# Reading the interface of a minibinder for an S24 family peptidase

The starting design is a small helical binder that lays its second helix and the following loop against the target, an S24 family peptidase from Brevundimonas. All structures and outcomes here come from computation rather than measurement, and real binding may differ.

Target sequence: MVAINRERLRQIIAEQNTSARAVSLAVSSNSTLVRDILTGKSKNARGDTMAKIAEHLGVAVEELMTGVDAPVVRTAPELVELPVRGEVRAGAWLLVEDEAPPAETRPAARDPRFPNAAQWLSVVRGDSMNALVRGGRPAGIYDGDYVHCVDAVDVGYLPRTGDVVEVERIRFQGRERELTLKQVEVTNDGILLWPRSLNPRWSHPLEYREEPAEDVEVRIRGWVIQSLRLF

Starting binder sequence: MANLKVTKEDKEVIRQHLKDMGLPTSPAYVARFAKLVEAMAAGLLSDPPIDSRALLNEAMDAVLDYREKKAARQ

Structure prediction before any mutation:
């Protein structure tokens, strides 16, 4: 008889953006299997049942059993080689046909929330984000910094005020592209994409539109999840 | 729903759903949300965050319910 670490099981389910019902149906026909375990209605489950749950969740079965209550940090993010996809620079319009495939990669900690989404680094050029504030704290992004982006489509990104995004503007029917960083503001009237700069040249927001404008399309290409500064 | 296309009528269903949830209802936000509903239905979202996935699924269900009721009246 093996005692179940119910709190750890609950935590893992939440961390993986799934539900007790979804896990139950993945491993059995009983949609309440996991809930009954979590609430204590089920006595200690059979070993094969717990092994199936652990396999589905991608964890070792002993992680679901009582023992040493380890700190809840499940894993450190693994370093992976991310492509350095290009530069982000406000005001720089480049011909799309002249773009080369990425030639450089750099190790970065992959965000474990997004095991399948495309992720990349962009090199920051210029000073359009050097006055960024996040959560009331200075968080400026400077020339030469890298930003770690996840693909906004792959993660179903919904804009939220305060987020930093990689913004693609496309003009001349797709021939030229500008890549920039902006901070999101969601208002009752729409979605604004702000530079945050000590340089007054960068003071006006873009209006976000999902449908292309005839002259310039504005798209959220990536959600910036961290910045990396090399000295 | 591999080929769901959100119509103008569907967007109004989505807008009302967003309003009921206390979320933004501007045209830009509704249009973005509708495109994500289409992408989810086409299987193009690989790793949506849990809160986004729930909202998108609920909106898709609302659109499908609306379409079923409309079809039943005809």
């Amino acid at each position: 008889m093996v005692a179940i670490n119910r709190e750890r099981l609950r935590q893992i389910i939440a961390e993986q953006n799934t539900s007790a019902r979804a896990v139950s149906l993945a491993v059995s026909s009983n949609s309440t299997l996991v809930r009954d375990i979590l609430t204590g209605k089920s006595k200690n489950a059979r070993g094969d049942t717990m092994a199936k749950i652990a396999e589905h969740l991608g964890v070792a079965v002993e992680e679901l059993m009582t023992g040493v209550d380890a700190p809840v940090v499940r894993t450190a993010p693994e370093l992976v080689e991310l492509p350095v996809r290009g530069e982000v620079r406000a005001g720089a319009w480049l011909l799309v046909e002249d773009e080369a495939p990425p030639a450089e990669t750099r190790p970065a900690a992959r965000d474990p929330r997004f095991p399948n989404a495309a992720q990349w680094l962009s090199v920051v050029r210029g000073d359009s984000m050097n006055a960024l504030v996040r959560g009331g704290r200075p968080a400026g992004i400077y020339d030469g910094d890298y930003v770690h982006c996840v693909d906004a489509v792959d993660v179903g990104y919904l804009p939220r005020t305060g987020d930093v995004v990689e913004v693609e503007r496309i003009r001349f029917q797709g021939r030229e592209r500008e890549l920039t960083l902006k901070q999101v503001e969601v208002t009752n009237d729409g979605i604004l994409l702000w530079p945050r700069s000590l340089n007054p040249r960068w003071s006006h927001p873009l209006e976000y539109r999902e449908e292309p404008a005839e002259d310039v399309e504005v798209r959220i290409r990536g959600w910036v999840i961290q910045s990396l500064r090399l000295f | 729903m591999a080929n769901l296309k959100v119509t103008k009528e569907d967007k109004e269903v989505i807008r009302q759903h967003l309003k009921d949830m206390g979320l933004p209802t501007s045209p830009a936000y509704v249009a973005r949300f509708a495109k994500l509903v289409e992408a989810m239905a086409a299987g193009l979202l690989s790793d949506p965050p849990i809160d986004s996935r729930a909202l998108l699924n609920e909106a898709m269900d609302a659109v499908l319910d609306y379409r079923e009721k409309k079809a039943a009246r005809q």

Along the binder's second helix, Tyr29, Phe33 and Leu36 rest on a largely hydrophobic target surface that includes Leu158, Val186 and Ile191, while Arg32 reaches the target's Tyr157 and Tyr208. The binder loop running through Leu45 to Pro49 lies beside the target's Phe114 to Ala117 and Asp154 to Gly156. This design is the current lead until a variant beats it.

## Round 1: Asp47→Tyr

With Asp47→Tyr, is binding to the target tightened or loosened?

Prediction: Greatly loosened, by the look of it. The binder's Asp47 nestles against the target's Phe114 to Ala117 loop, hydrogen bonding to the Asn116 side chain and the backbone of Asn116 and Ala117. Tyrosine yields no reliable pose, probably because a bulky ring cannot replace a compact carboxylate there.

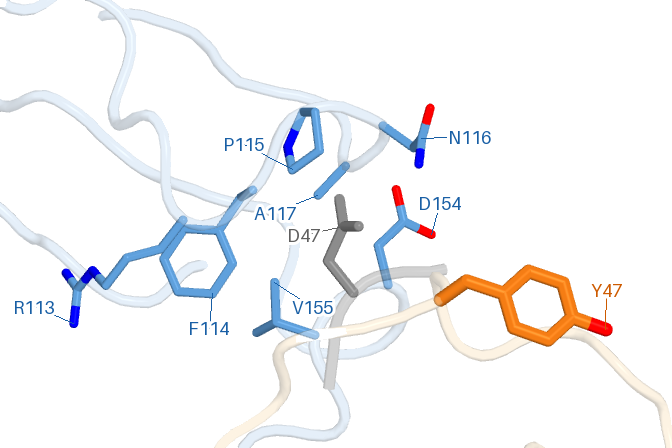
Asp47→Tyr near the target's Phe114 to Ala117, with the old side chain gray, the new one orange and target residues blue. Only one of the repeated predictions is pictured each time, with dashes for its possible hydrogen bonds; the discussion ignores those that don't recur across predictions.

## Round 2: Ile50→Val

Does Ile50→Val improve complementarity at the interface?

Prediction: No, binding is about the same. Ile50, in the binder's third helix, has no consistent target contact. Valine touches the target's Gln11 and the binder's Arg53 meets the target's Ala14, without apparent benefit. Isoleucine stays.

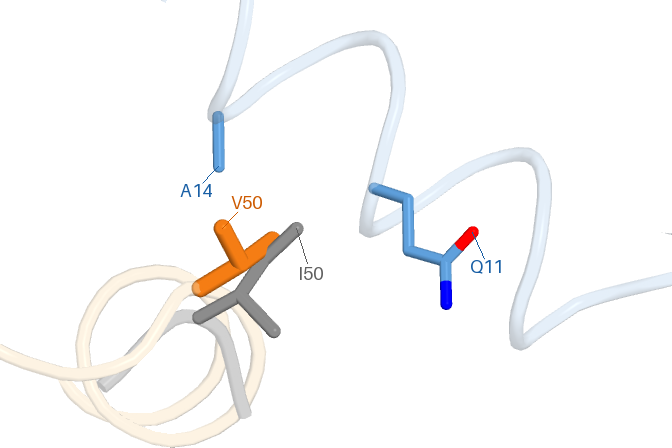
Ile50→Val with the target's Gln11 and Ala14.

## Round 3: Tyr29→Leu

Evaluate Tyr29→Leu: better binder, worse binder, or equivalent?

Prediction: A far worse binder. Tyr29 covers the target's Val186 and Ile191, and with leucine the binder is no longer placed with confidence. Hydrophobicity alone seems insufficient; the ring's reach and flat face may matter.

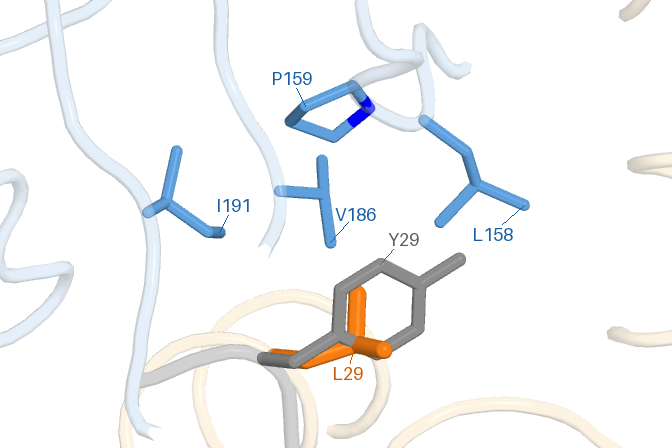
Tyr29→Leu with the target's Leu158, Pro159, Val186 and Ile191.

## Round 4: Leu55→Met

Does Leu55→Met tighten or loosen binding?

Prediction: Seemingly neither. Leu55, in the third helix, makes no lasting contact with the target, and the longer methionine only grazes the target's Leu158. The change is not kept.

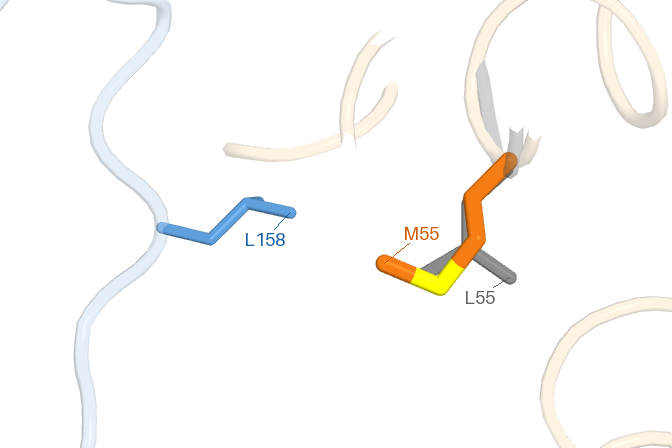
Leu55→Met with the target's Leu158.

## Round 5: Ala31→Arg

Does Ala31→Arg improve the fit to the target?

Prediction: No, binding worsens. Ala31, on the second helix, sits against the target's Glu210. Arginine might seem a natural partner for that acid, but it hardly reaches it and forms no salt bridge. It appears to give up a snug contact for little return.

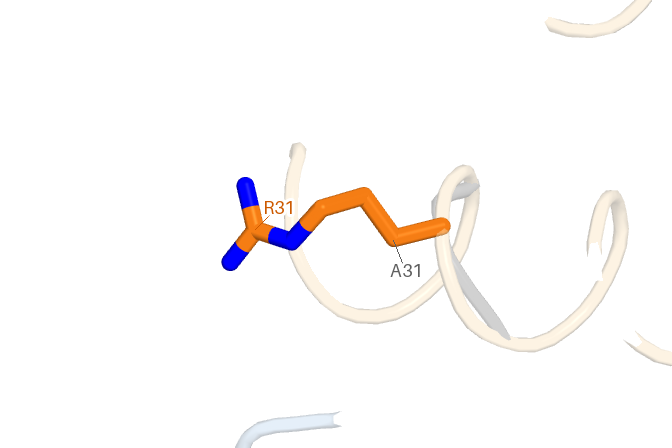
Ala31→Arg, with no target residue near enough to be drawn.

## Round 6: Phe33→Glu

Does Phe33→Glu make a better, worse or equivalent binder?

Prediction: A much worse binder. Phe33 lies against the target's Leu158, and the glutamate variant finds no convincing pose. A charge on this greasy patch would likely shed water without gaining a polar partner.

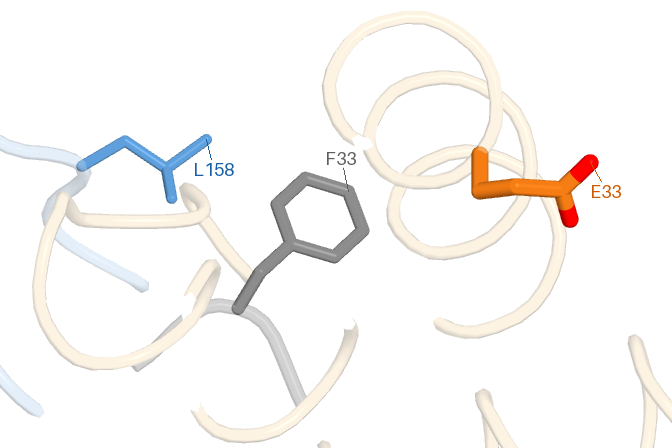
Phe33→Glu with the target's Leu158.

## Round 7: Asp47→Met

With Asp47→Met, is binding tightened or loosened?

Prediction: Sharply loosened, it seems, and the pose becomes uncertain. Methionine is slimmer than tyrosine, yet it too lacks the carboxylate that bonds to the target's Asn116 and Ala117. Bulk is probably not the only problem.

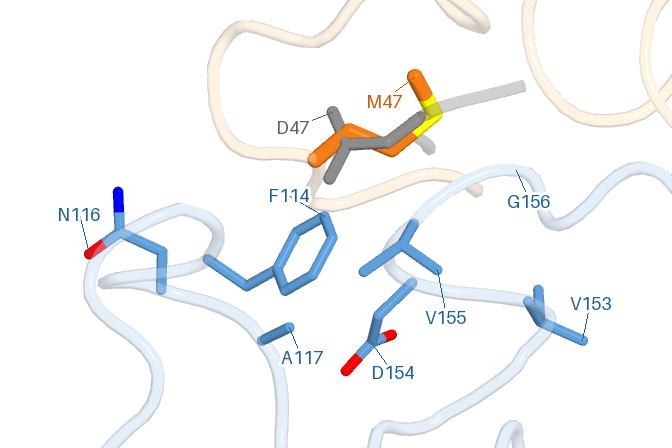
Asp47→Met with the target's Phe114, Asn116, Ala117 and Val153 to Gly156.

## Round 8: Ala28→Phe

Does Ala28→Phe improve complementarity with the target?

Prediction: No, binding worsens. Ala28, on the second helix, only brushes the target's Ile191 and Tyr208, which might suggest a gap to fill. With phenylalanine, however, no dependable pose emerges, so the space may be too small for a ring.

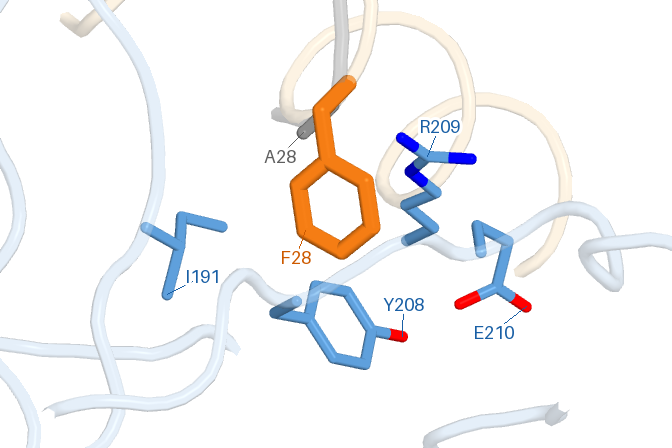
Ala28→Phe with the target's Ile191 and Tyr208 to Glu210.

## Round 9: Pro49→Leu

Evaluate Pro49→Leu: better, worse, or equivalent?

Prediction: A far better binder. Pro49 rests on the target's Phe114 and Val155. Leucine keeps the Phe114 contact, reaches the target's Trp223 and forms a backbone-to-backbone hydrogen bond with Val155. The binder's Ser52 also gains a bond to the backbone of the target's Gly156.

Proline has no backbone NH to donate, so replacing it plausibly allows the new backbone pairing, while leucine suits the aromatic neighbors. This variant becomes the current lead.

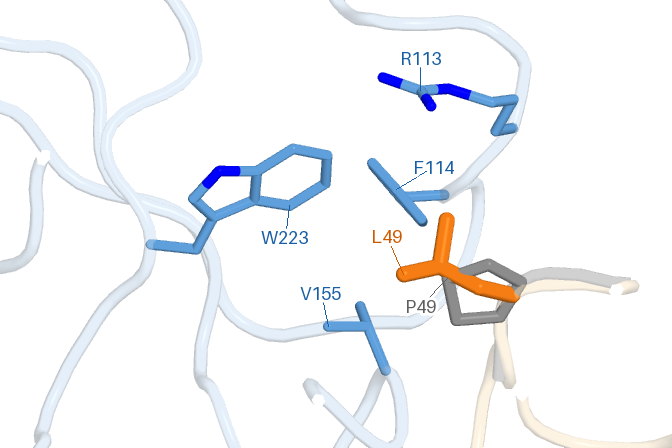
Pro49→Leu with the target's Arg113, Phe114, Val155 and Trp223.

## Round 10: Asp47→Glu

Is the hold on the target tightened or loosened by Asp47→Glu?

Prediction: Much loosened, by the look of it. Glutamate preserves the charge and the bonds to the backbone of the target's Asn116 and Ala117, but loses the bond to the Asn116 side chain and the packing against Ala117. One extra carbon apparently spoils a precise fit.

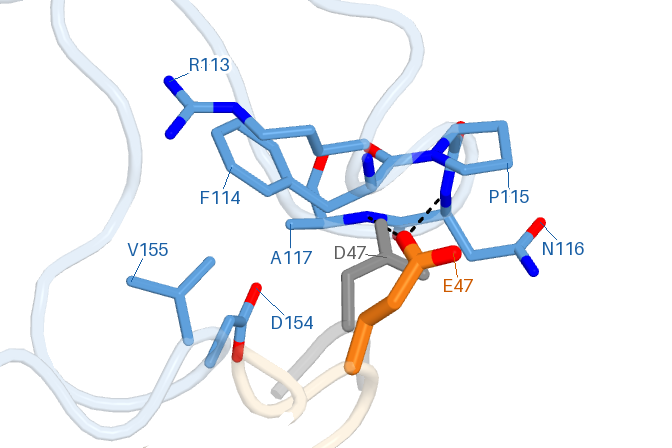
Asp47→Glu with the target's Arg113 to Ala117, Asp154 and Val155.

## Round 11: Leu49→Trp

Does Leu49→Trp improve complementarity at the interface?

Prediction: No, binding worsens. Tryptophan retains leucine's contacts with the target's Phe114, Val155 and Trp223 and adds one with the target's Arg160. The contacts do not explain the decline, though the large ring may fit less comfortably. Leucine stays.

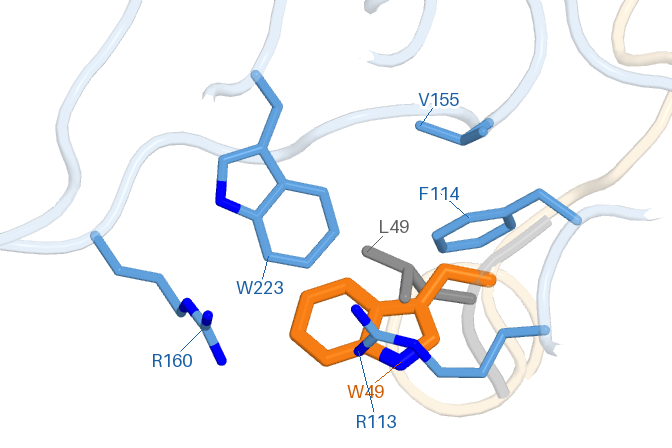
Leu49→Trp with the target's Phe114, Val155, Arg160 and Trp223.

## Round 12: Asp47→Asn

Is the Asp47→Asn variant a better binder, a worse one, or equivalent?

Prediction: A far worse binder. Asparagine matches aspartate's size and still bonds to the backbone of the target's Asn116. It loses the bonds to that residue's side chain and to the Ala117 backbone, along with packing on Pro115 and Ala117. Taken with the other substitutions, this suggests the site needs both aspartate's length and its charged, hydrogen-bond-accepting tip.

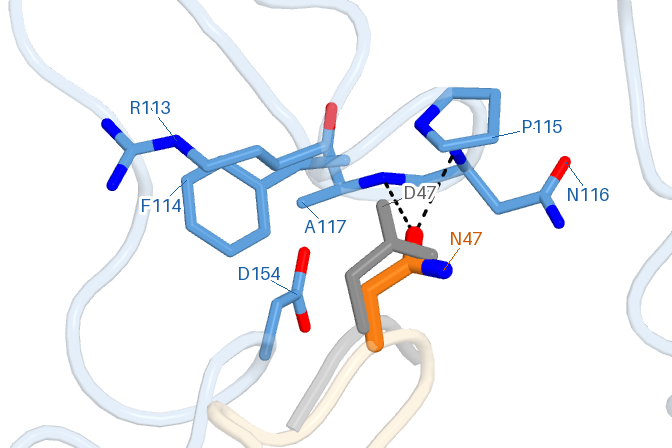
Asp47→Asn with the target's Arg113 to Ala117 and Asp154.

## Round 13: His17→Ala

With His17→Ala, is binding tightened or loosened?

Prediction: Seemingly neither. His17, on the first helix, just skims the target's Arg35 and Thr39, away from the main site. Alanine drops those touches and other peripheral contacts shift, suggesting this region contributes little. The current lead keeps histidine.

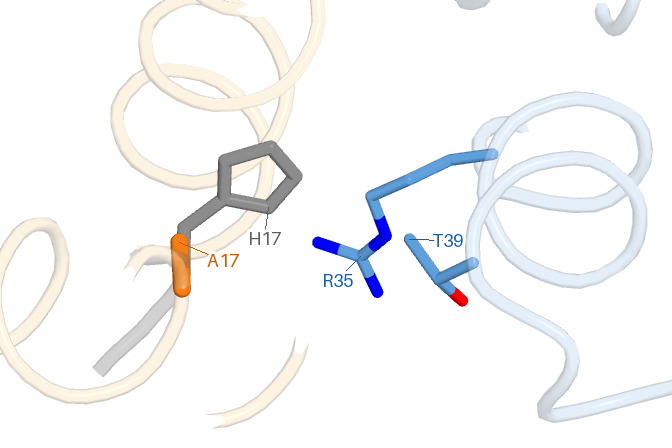
His17→Ala with the target's Arg35 and Thr39.

## Round 14: Lys35→Arg

Does Lys35→Arg make the interface more complementary?

Prediction: No, binding is essentially unchanged. The binder's Lys35, on the second helix, leans on the target's Glu210, and arginine adds a salt bridge to it. Water competes strongly for such charges, which may be why the pairing earns so little. Lysine remains.

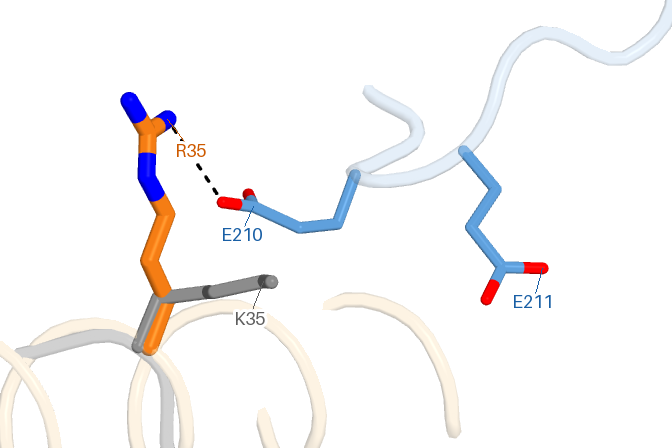
Lys35→Arg with the target's Glu210 and Glu211.

## Round 15: Arg32→His

Evaluate Arg32→His: better binder, worse binder, or equivalent?

Prediction: A better binder. In the current lead, Arg32 bonds to the backbone of the target's Tyr157, lies against Tyr208 and forms a salt bridge with Glu210. Histidine gives up the bridge but keeps the other contacts, adding a hydrogen bond to Tyr208 and packing against the target's Pro159. A compact polar ring seems well suited to this niche.

Elsewhere, the binder's Lys11 now pairs with the target's Glu210 and Ser52 settles against the target's Gly156, while Lys35 and Leu45 lose contact with the target's Glu210 and Val153, respectively. This variant, which also carries Leu49, becomes the current lead.

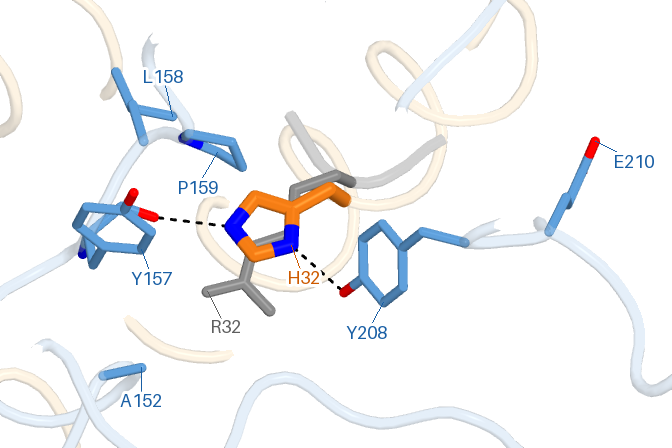
Arg32→His with the target's Tyr157, Leu158, Pro159, Tyr208 and Glu210.

## Round 16: Ala31→Phe

Does Ala31→Phe tighten or loosen the grip on the target?

Prediction: Apparently neither. Where alanine touches only the target's Glu210, phenylalanine spreads over Tyr208 and Arg209 as well. There seems to be room here for a large side chain, but no reward for the added contact. Alanine is retained.

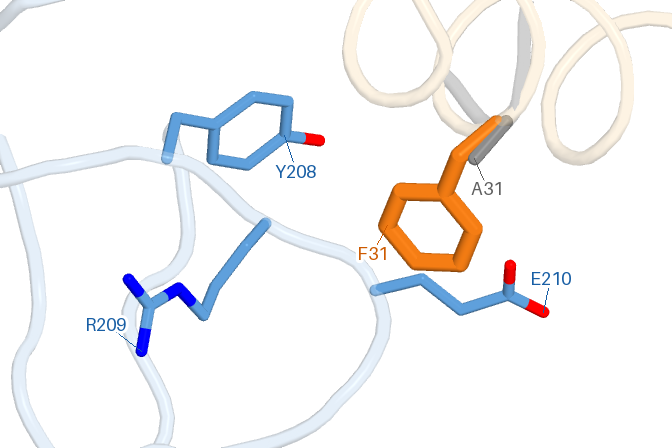
Ala31→Phe with the target's Tyr208, Arg209 and Glu210.

## Round 17: Ala28→Tyr

Does Ala28→Tyr improve complementarity with the target?

Prediction: No, binding worsens greatly. In the current lead, Ala28 sits against the target's Ile191. Tyrosine loses that contact and meets the target's Gly190 instead. As with phenylalanine, the likely trouble is a ring where the helix needs to approach closely.

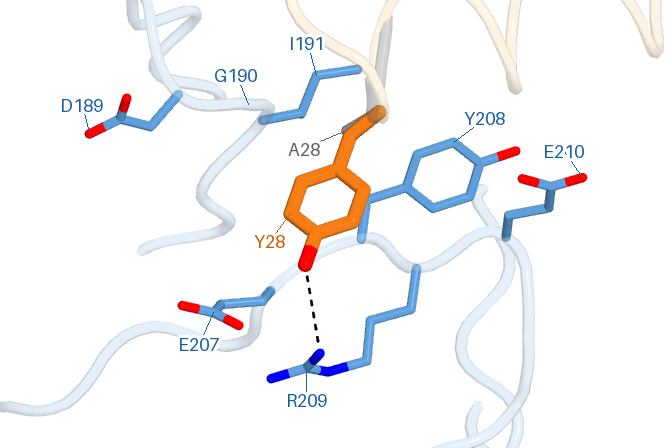
Ala28→Tyr with the target's Asp189 to Ile191 and Glu207 to Glu210.

## Round 18: Leu45→Tyr

Evaluate Leu45→Tyr: better, worse, or equivalent?

Prediction: A worse binder. Leu45, in the binder's loop, rests on the target's Gly156. Tyrosine keeps that contact and adds the target's Val153, but the binder's Ser52 stops packing against Gly156. The larger ring may nudge the loop out of its preferred seat, so the change is dropped.

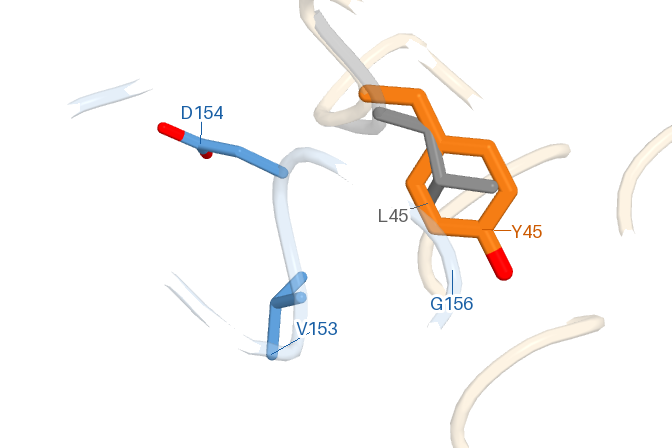
Leu45→Tyr with the target's Val153, Asp154 and Gly156.

## What this target wants from a binder

The best design carries Pro49→Leu and Arg32→His. It is predicted to bind far better than the starting design, with a confidently modelled interface.

Final binder sequence: MANLKVTKEDKEVIRQHLKDMGLPTSPAYVAHFAKLVEAMAAGLLSDPLIDSRALLNEAMDAVLDYREKKAARQ

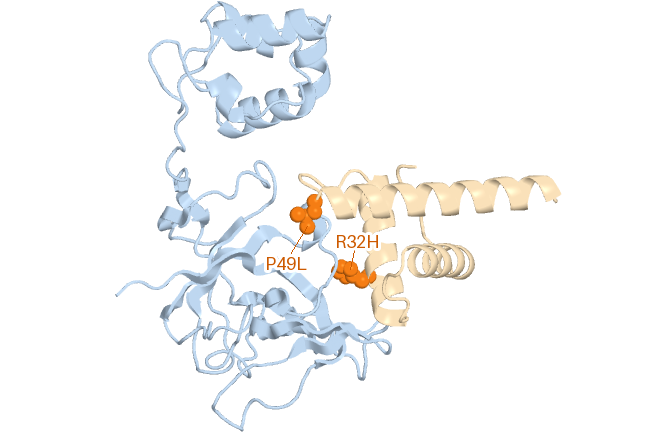
The whole final complex, with the target pale blue, the binder pale orange and the changed side chains, His32 and Leu49, as orange spheres.

In the binder's loop, the predictions favor aspartate at position 47, matched in length and charge to the target's Asn116 and Ala117. Position 49 does best with leucine, which offers a free backbone NH near the target's Val155 and a medium-sized hydrophobic side chain for Phe114 and Trp223. Leucine is also preferred to tyrosine at position 45.

On the binder's second helix, they favor a small residue at 28 and the aromatic Tyr29 and Phe33 over the target's Ile191 and Leu158. Histidine is preferred at 32, where it can both pack and hydrogen bond among the target's Tyr157, Pro159 and Tyr208.

The modelled results argue against replacing Asp47, even with a close relative, and against rings at binder position 28, leucine at 29, arginine at 31, glutamate at 33 and tryptophan at 49. Extra contacts at the margins, including a new salt bridge, bring no predicted gain by themselves. What the predictions reward is a close match of size and hydrogen bonding at the center of the site.